The starting design is a 94-residue minibinder modelled against a PIN domain-containing protein from the DPANN group.

Target sequence: MLDYKLVKMAKNLFLLDTQIWIDHYLERGPDGIYGEQALKLILKIIEDDAKVVFSNFNEKEMKAIGLSQTGINSLLSMIKPNHIKRVSVTKTQFEEAHRLAKQRNIPFGDSVHAILARDNDAQMVSRDEKDFRKIKDISEYKEPKDLI

Starting design: DELSLILRELLRLAEEYDEEEDEDEDESYFNLANSFWFRRLAKLLMKRYGGDDEQLRQIRDLLYRILYNPSNGGDPKKYQKELMRKVREYLASN

Predicted starting complex, target first:
Amino acid sequence: MLDYKLVKMAKNLFLLDTQIWIDHYLERGPDGIYGEQALKLILKIIEDDAKVVFSNFNEKEMKAIGLSQTGINSLLSMIKPNHIKRVSVTKTQFEEAHRLAKQRNIPFGDSVHAILARDNDAQMVSRDEKDFRKIKDISEYKEPKDLI
Amino acid sequence: DELSLILRELLRLAEEYDEEEDEDEDESYFNLANSFWFRRLAKLLMKRYGGDDEQLRQIRDLLYRILYNPSNGGDPKKYQKELMRKVREYLASN
């Protein structure tokens, strides 16, 4: 029987921080490159029949910058519903995220994403080296460009 | 590969909207052109593919016409149906 942990099952489930989704949605970066890399990553996830974690915290951050529920639904619509692992942040995870953010002097949101990626055995995806290098022991991140 | 995935998804979206858009002629072609994923994939294809390939150039031209709807008085559903035909031909010939 194949041990999926040894064949890197975590690399078949991805948690994109909200900036990655927004980069794609808004075609961000010089000449749109961050958006393009995010798009290519999503296409590779689809091609590899992999899954994404999508949290209520992702949704909250997207709404905070002005995406409507219709916009969020459109953004996710190309991924099969059974390939979207929808999760809610628990009270315990919020409390740990607050402690981690203060301890490591990083944004609360990055702490939430890292803890969710750990607890869902997902590959954390972000371009924010400055913050995520400080919490590699919680969840080791990769950038879209390194996954495509 | 990425190109084949883009083409298959563009085709799927065009087919989906063609089936769903029998109700209102004017809204039919706006719905495909305003589809977030159709626009993103079309732009990626036009930006990164097709410079040397005549079949892809024809597909790029159809994508441009669908996205930007040039004022020529043509039937917008004609471009959508022609896109579906051309993408099917490309995928069949690999």

The binder sits on a largely helical face of the target. Its second helix lays Phe36, Trp37, Leu41 and Leu44 across a surface that includes target His24, Tyr25, Leu39, Ile42, Leu43, Leu75 and Met78. From the same helix, Arg40, Lys43, Lys47 and Arg48 reach the target's acidic Glu27, Asp31 and Glu36. The binder's N-terminus and first helix lie alongside, meeting target Lys40, Leu43, Glu47 and Met78.

All structures and binding outcomes here are computed, and none has been checked by experiment. Each variant mutates the binder and is compared with the baseline, the best design up to that point.

## Variant 1: Arg48Lys

Binder Arg48, in the second helix, rests against target Glu36 and forms a salt bridge with it. Arg48Lys is predicted to weaken binding. Lysine keeps the salt bridge but loses the packing, and its charge lies near target Lys40. Arginine's broader, flatter end group probably covers Glu36 better.

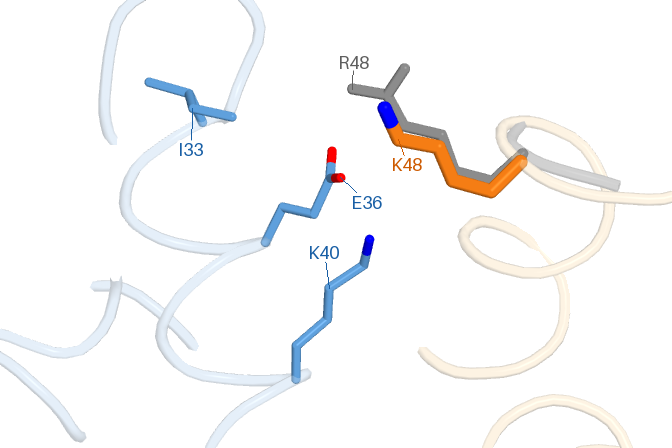
Arg48Lys near target Ile33, Glu36 and Lys40, with the old side chain in gray, the new one in orange and target residues in blue. Only one of the repeated predictions is pictured each time, with dashes for its possible hydrogen bonds; a bond that most other predictions lack is treated as absent in the text.

## Variant 2: Arg40Ala

Binder Arg40, in the second helix, hydrogen-bonds to the backbone of target His24 and Gly35 and to the His24 side chain. It also pairs with target Glu27 and lies against Leu39. Where Arg40Ala is made, predicted affinity slips. Alanine only grazes target His24 and Leu39, and the likely cost is the polar network, which a methyl group cannot replace.

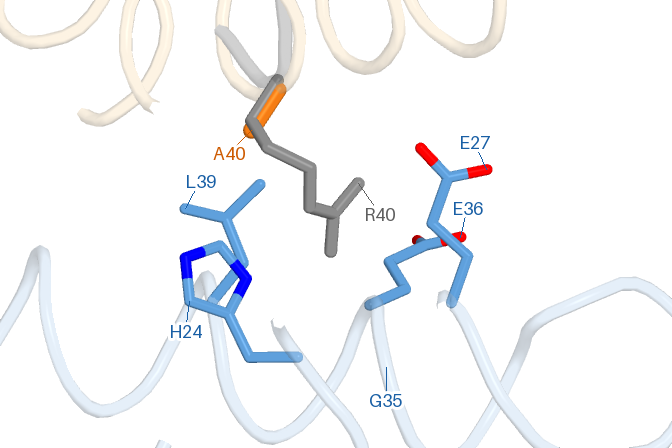
Arg40Ala with target His24, Glu27, Gly35, Glu36 and Leu39.

## Variant 3: Glu2Asn

Binder Glu2, at the start of the first helix, lies against target Lys40 and forms a salt bridge with it. Compared with the baseline, Glu2Asn produces looser predicted binding. Asparagine makes only marginal contact with target Lys40 and Glu47. Being shorter and neutral, it probably lacks both the reach and the charge that suit the lysine.

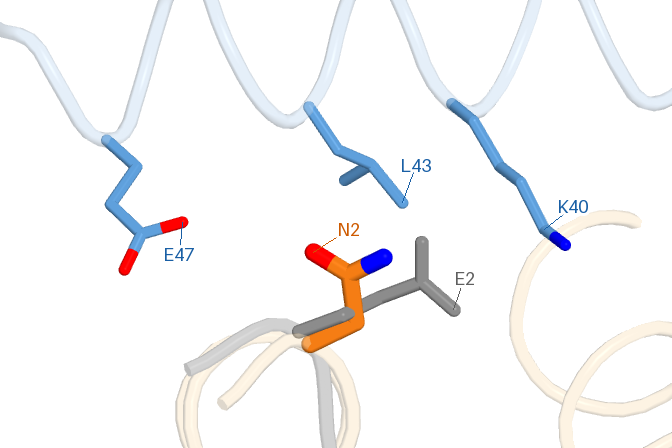
Glu2Asn with target Lys40, Leu43 and Glu47.

## Variant 4: Leu41Glu

Binder Leu41, in the second helix, contacts target Leu43 and Met78. Leu41Glu greatly weakens predicted binding. The variant cannot be placed reliably on the target, so its contacts are unknown. A carboxylate between these nonpolar side chains would probably give up its water without gaining a partner.

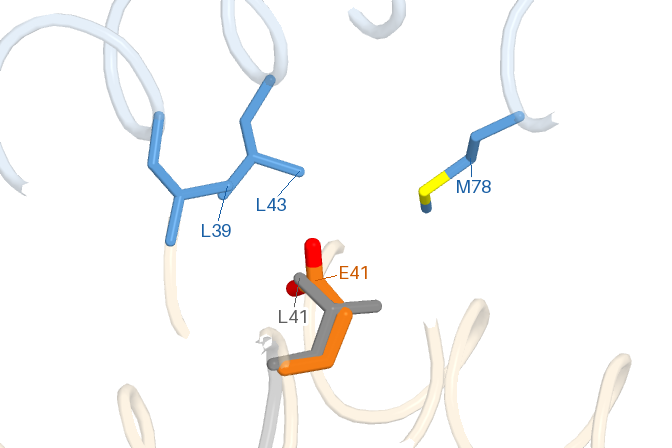
Leu41Glu, with the variant overlaid on the earlier design's pose, beside target Leu39, Leu43 and Met78.

## Variant 5: Asp1Leu

Binder Asp1, ahead of the first helix, makes a backbone hydrogen bond to target Glu47. With Asp1Leu, modelled affinity falls. The hydrogen bond disappears and leucine only brushes Glu47. Because the bond involves the backbone, the side chain's role is probably indirect, perhaps in positioning the chain end.

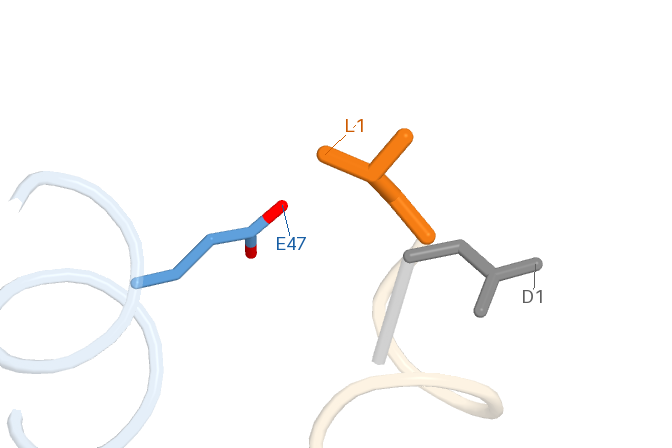
Asp1Leu beside target Glu47.

## Variant 6: Arg60Ala

Binder Arg60 sits in the third helix and has no persistent contact with the target. Relative to the baseline, Arg60Ala produces tighter predicted binding, and it is carried forward. Alanine does not reach the target either, but binder Leu5 now meets target Ile46 and binder Ile6 meets target Leu43. A small adjustment of the fold may seat the first helix more closely, although the link is indirect.

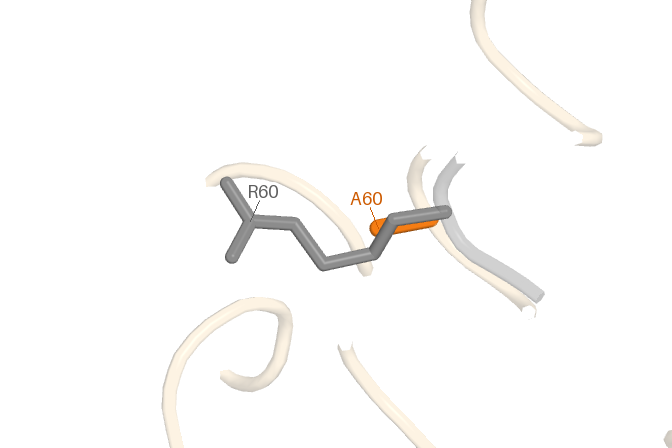
Arg60Ala, with no target residue close enough to show.

## Variant 7: Phe36Tyr

Binder Phe36, in the second helix, nestles among target His24, Tyr25, Ser74 and Leu75. Phe36Tyr is predicted to weaken binding substantially. Tyrosine keeps these neighbours and adds a hydrogen bond to target His24, while binder Ile6 loses target Leu43. The contacts do not readily explain so large a loss. Accommodating the hydroxyl may cost more than its bond returns.

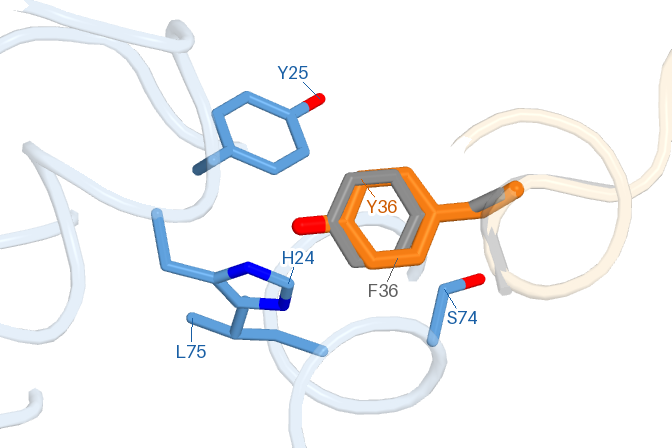
Phe36Tyr among target His24, Tyr25, Ser74 and Leu75.

## Variant 8: Leu5Glu

Binder Leu5, in the first helix, now lies against target Leu43, Ile46 and Glu47. Where Leu5Glu is made, predicted affinity drops sharply. Glutamate scarcely engages these residues, and binder Ile6 loses target Leu43. Binder Glu2 recovers its salt bridge to target Lys40, which this baseline lacks. The loss probably reflects a poor fit to the nonpolar patch, with an acid also brought near target Glu47.

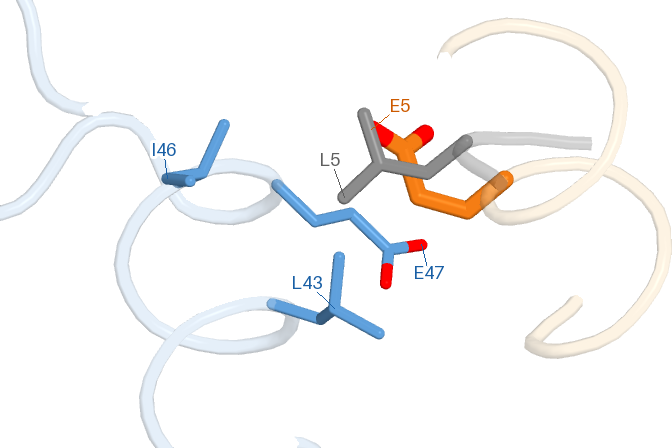
Leu5Glu with target Leu43, Ile46 and Glu47.

## Variant 9: Ile6Thr

Binder Ile6, in the first helix, contacts target Leu43. Against the baseline, Ile6Thr produces much looser modelled binding. Threonine hardly reaches Leu43, binder Leu5 loses target Ile46, and binder Leu44 loses target Lys40. The salt bridge from binder Glu2 to that lysine returns. The smaller, more polar side chain seems to loosen packing in both contacting helices.

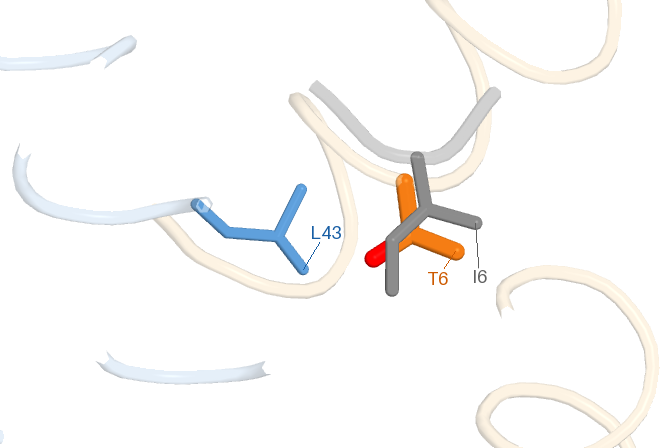
Ile6Thr beside target Leu43.

## Variant 10: Glu9His

Binder Glu9, in the first helix, rests against target Met78. Glu9His weakens predicted binding. Histidine keeps that contact, reaches target Leu43 and Ile46, and hydrogen-bonds to target Glu47. Binder Glu2 and Arg8 gain salt bridges to target Lys40 and Glu47, respectively, and binder Trp37 reaches target Leu43.

However, binder Asp1 loses its backbone bond to target Glu47, and binder Leu5 and Ile6 lose target Ile46 and Leu43, respectively. The new contacts apparently do not repay the disturbance at the N-terminus.

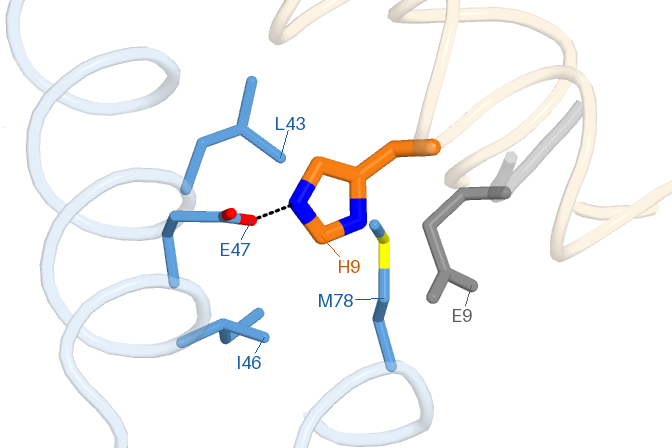
Glu9His with target Leu43, Ile46, Glu47 and Met78.

## Variant 11: Phe30Pro

Binder Phe30 lies in the loop before the second helix, without lasting contact with the target. Where Phe30Pro is made, predicted affinity climbs, and the baseline becomes Arg60Ala/Phe30Pro. Proline also stays clear of the target, so contacts do not explain the gain. Its ring restricts the backbone and may steady the loop leading into the main binding helix.

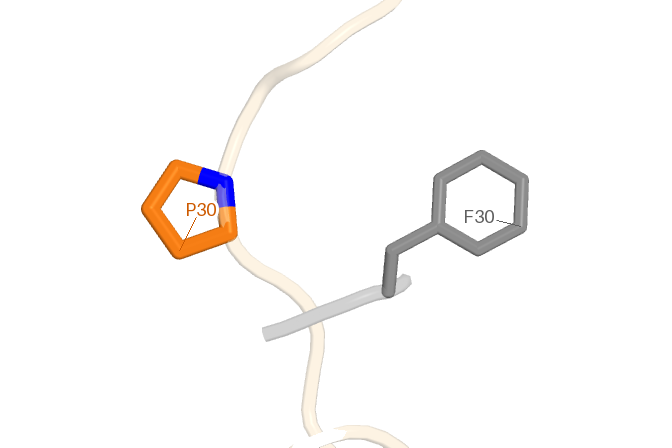
Phe30Pro, with the old binder overlaid on the new pose and no target residue close enough to show.

## Variant 12: Phe36Tyr

On the new baseline, binder Phe36 still sits among target His24, Tyr25, Ser74 and Leu75. In this setting, Phe36Tyr produces much looser predicted binding. The hydrogen bond to target His24 forms again, and this time contact with Ser74 is lost. A large penalty on both backgrounds suggests that the site is poorly suited to a hydroxyl on the ring.

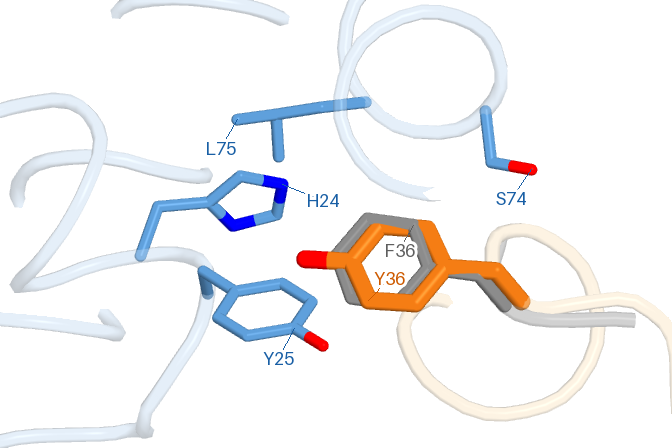
Phe36Tyr on the updated baseline, with target His24, Tyr25, Ser74 and Leu75.

## Variant 13: Ala33Gly

Binder Ala33, also in the loop before the second helix, makes no consistent contact with the target. Ala33Gly leaves predicted binding about as it is, and the mutation is not retained. Glycine likewise stays off the target, and the loop appears to tolerate losing this methyl group.

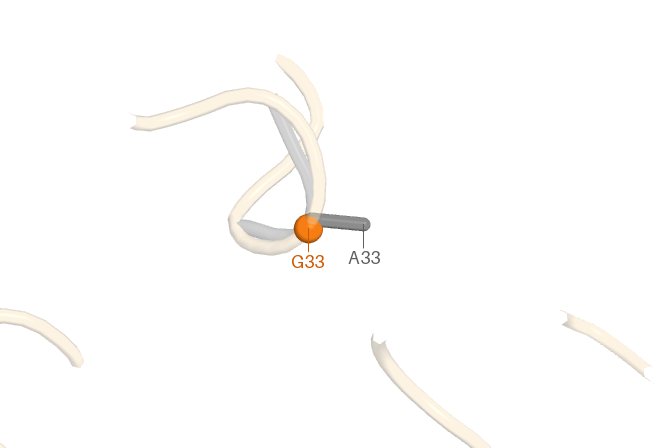
Ala33Gly, with no target residue near enough to draw.

## Variant 14: Arg40Ile

Binder Arg40 retains its hydrogen bonds to target His24 and Gly35, its salt bridge to Glu27 and its contact with Leu39. With Arg40Ile, modelled affinity falls steeply. No dependable bound arrangement emerges. Like alanine, isoleucine cannot supply the polar bonds, and its branched bulk may also crowd the site, which would account for the heavier penalty.

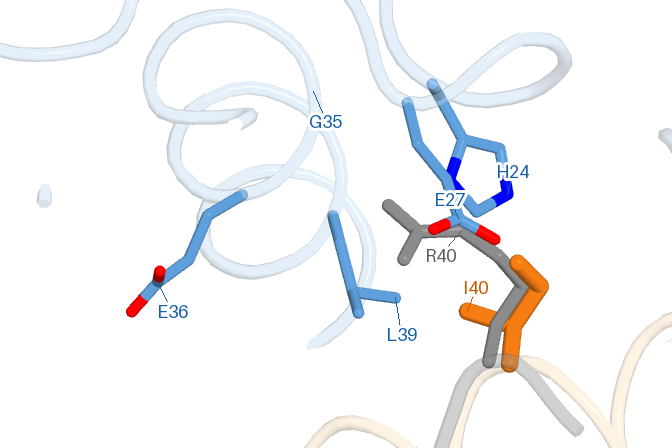
Arg40Ile with target His24, Glu27, Gly35, Glu36 and Leu39.

## Variant 15: Leu45Gly

Binder Leu45 belongs to the second helix but does not regularly touch the target. Compared with the baseline, Leu45Gly produces far looser predicted binding. Glycine makes no contact either. Binder Lys47 loses its hydrogen bond and salt bridge to target Asp31, and binder Arg48 loses its salt bridge to target Glu36. Glycine favors helices poorly and probably destabilizes the turn that presents these charges.

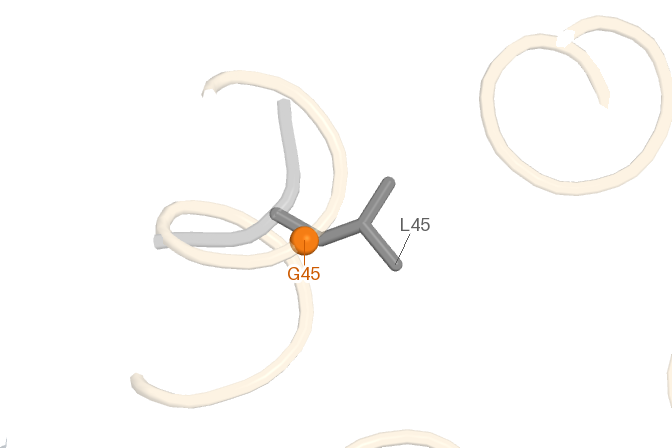
Leu45Gly, with no target residue within drawing range.

## Variant 16: Leu5Glu

In the current baseline, binder Leu5 contacts target Leu43 and Glu47. Leu5Glu is predicted to weaken binding greatly. Glutamate keeps only target Glu47, and binder Leu41 loses target Met78. As on the earlier background, a charged side chain seems unable to take over leucine's packing against target Leu43.

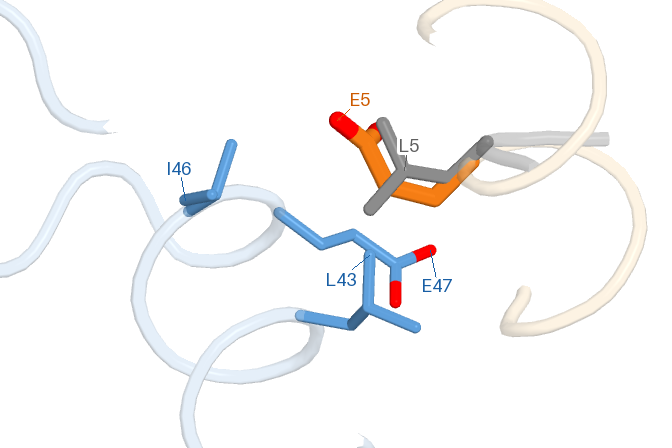
Leu5Glu on the updated baseline, with target Leu43, Ile46 and Glu47.

## Variant 17: Glu9His

Binder Glu9 still rests against target Met78. Where Glu9His is made on this baseline, predicted affinity slips. Histidine now touches only Met78. Binder Arg8 again gains a salt bridge to target Glu47, while binder Asp1 again loses its backbone bond to that residue. This exchange occurs on both backgrounds and may underlie the loss.

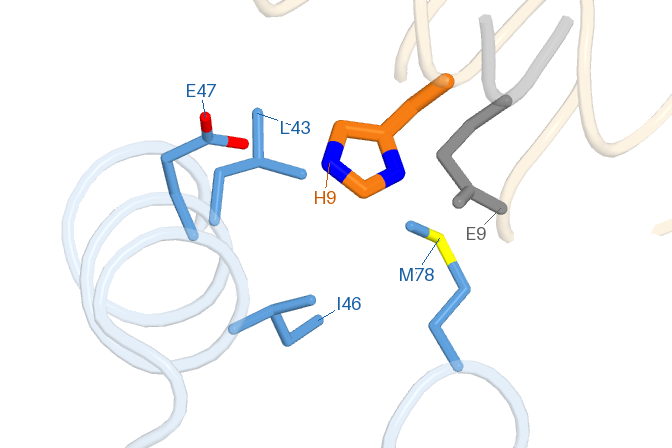
Glu9His on the updated baseline, with target Leu43, Ile46, Glu47 and Met78.

## Variant 18: Leu5Trp

Binder Leu5 lies against target Leu43 and Glu47. Relative to the baseline, Leu5Trp produces much looser modelled binding. Tryptophan contacts target Leu43, Ile46 and Met78 but leaves Glu47, and binder Trp37 loses target Ile42. The large ring may disturb the seating of the second helix. Together with the glutamate variants, this suggests that the position needs both nonpolar character and moderate size.

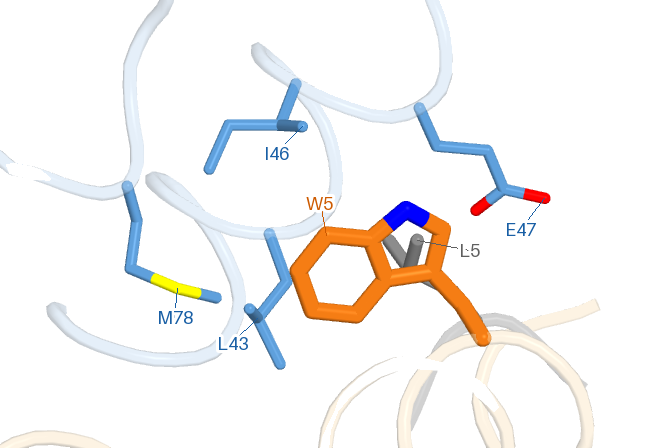
Leu5Trp with target Leu43, Ile46, Glu47 and Met78.

## Final design and target preferences

The best design overall is Arg60Ala/Phe30Pro. It is predicted to bind better than the starting design, and its interface is modelled with confidence. Neither mutated residue contacts the target steadily.

Final design: DELSLILRELLRLAEEYDEEEDEDEDESYPNLANSFWFRRLAKLLMKRYGGDDEQLRQIADLLYRILYNPSNGGDPKKYQKELMRKVREYLASN

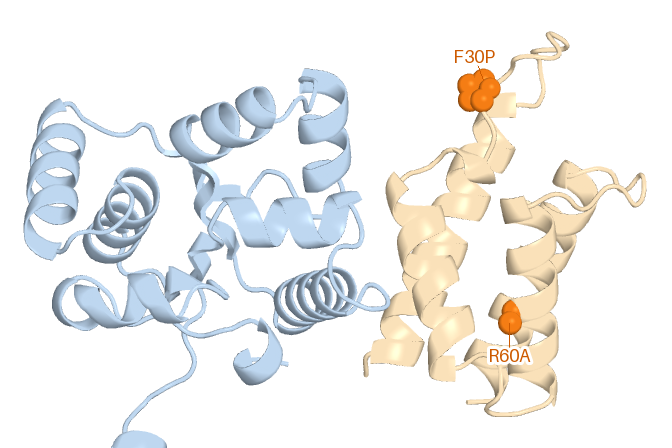
The final complex, with the target in pale blue, the binder in pale orange and the side chains that differ from the start as orange spheres.

The predictions favor closely fitted nonpolar side chains over target Leu43, Met78 and their neighbours: leucine at binder positions 5 and 41, and isoleucine at 6. They also favor phenylalanine at binder position 36, against target His24, Tyr25, Ser74 and Leu75. Binder Trp37, which hydrogen-bonds to the backbone of target Ser74 and Leu75, and binder Leu44 complete this core, although neither is varied here.

Along the target's acidic edge, the models favor long, positively charged side chains. Binder Arg40 joins target Glu27 to the His24 and Gly35 backbone, and arginine is preferred to lysine at binder position 48, facing target Glu36. Binder Lys43 and Lys47 add salt bridges but are untested. In the N-terminal region, binder Asp1, Glu2 and Glu9 each fare better than the replacement tried.

The predictions argue against charged or smaller polar residues in the nonpolar core, tryptophan at binder position 5, tyrosine at 36, nonpolar substitutes for Arg40, and glycine at 45 in the binding helix. Added contacts do not by themselves improve predicted binding. The models favor preserving the existing fit and refining the supporting structure, as with proline at binder position 30 and alanine at 60.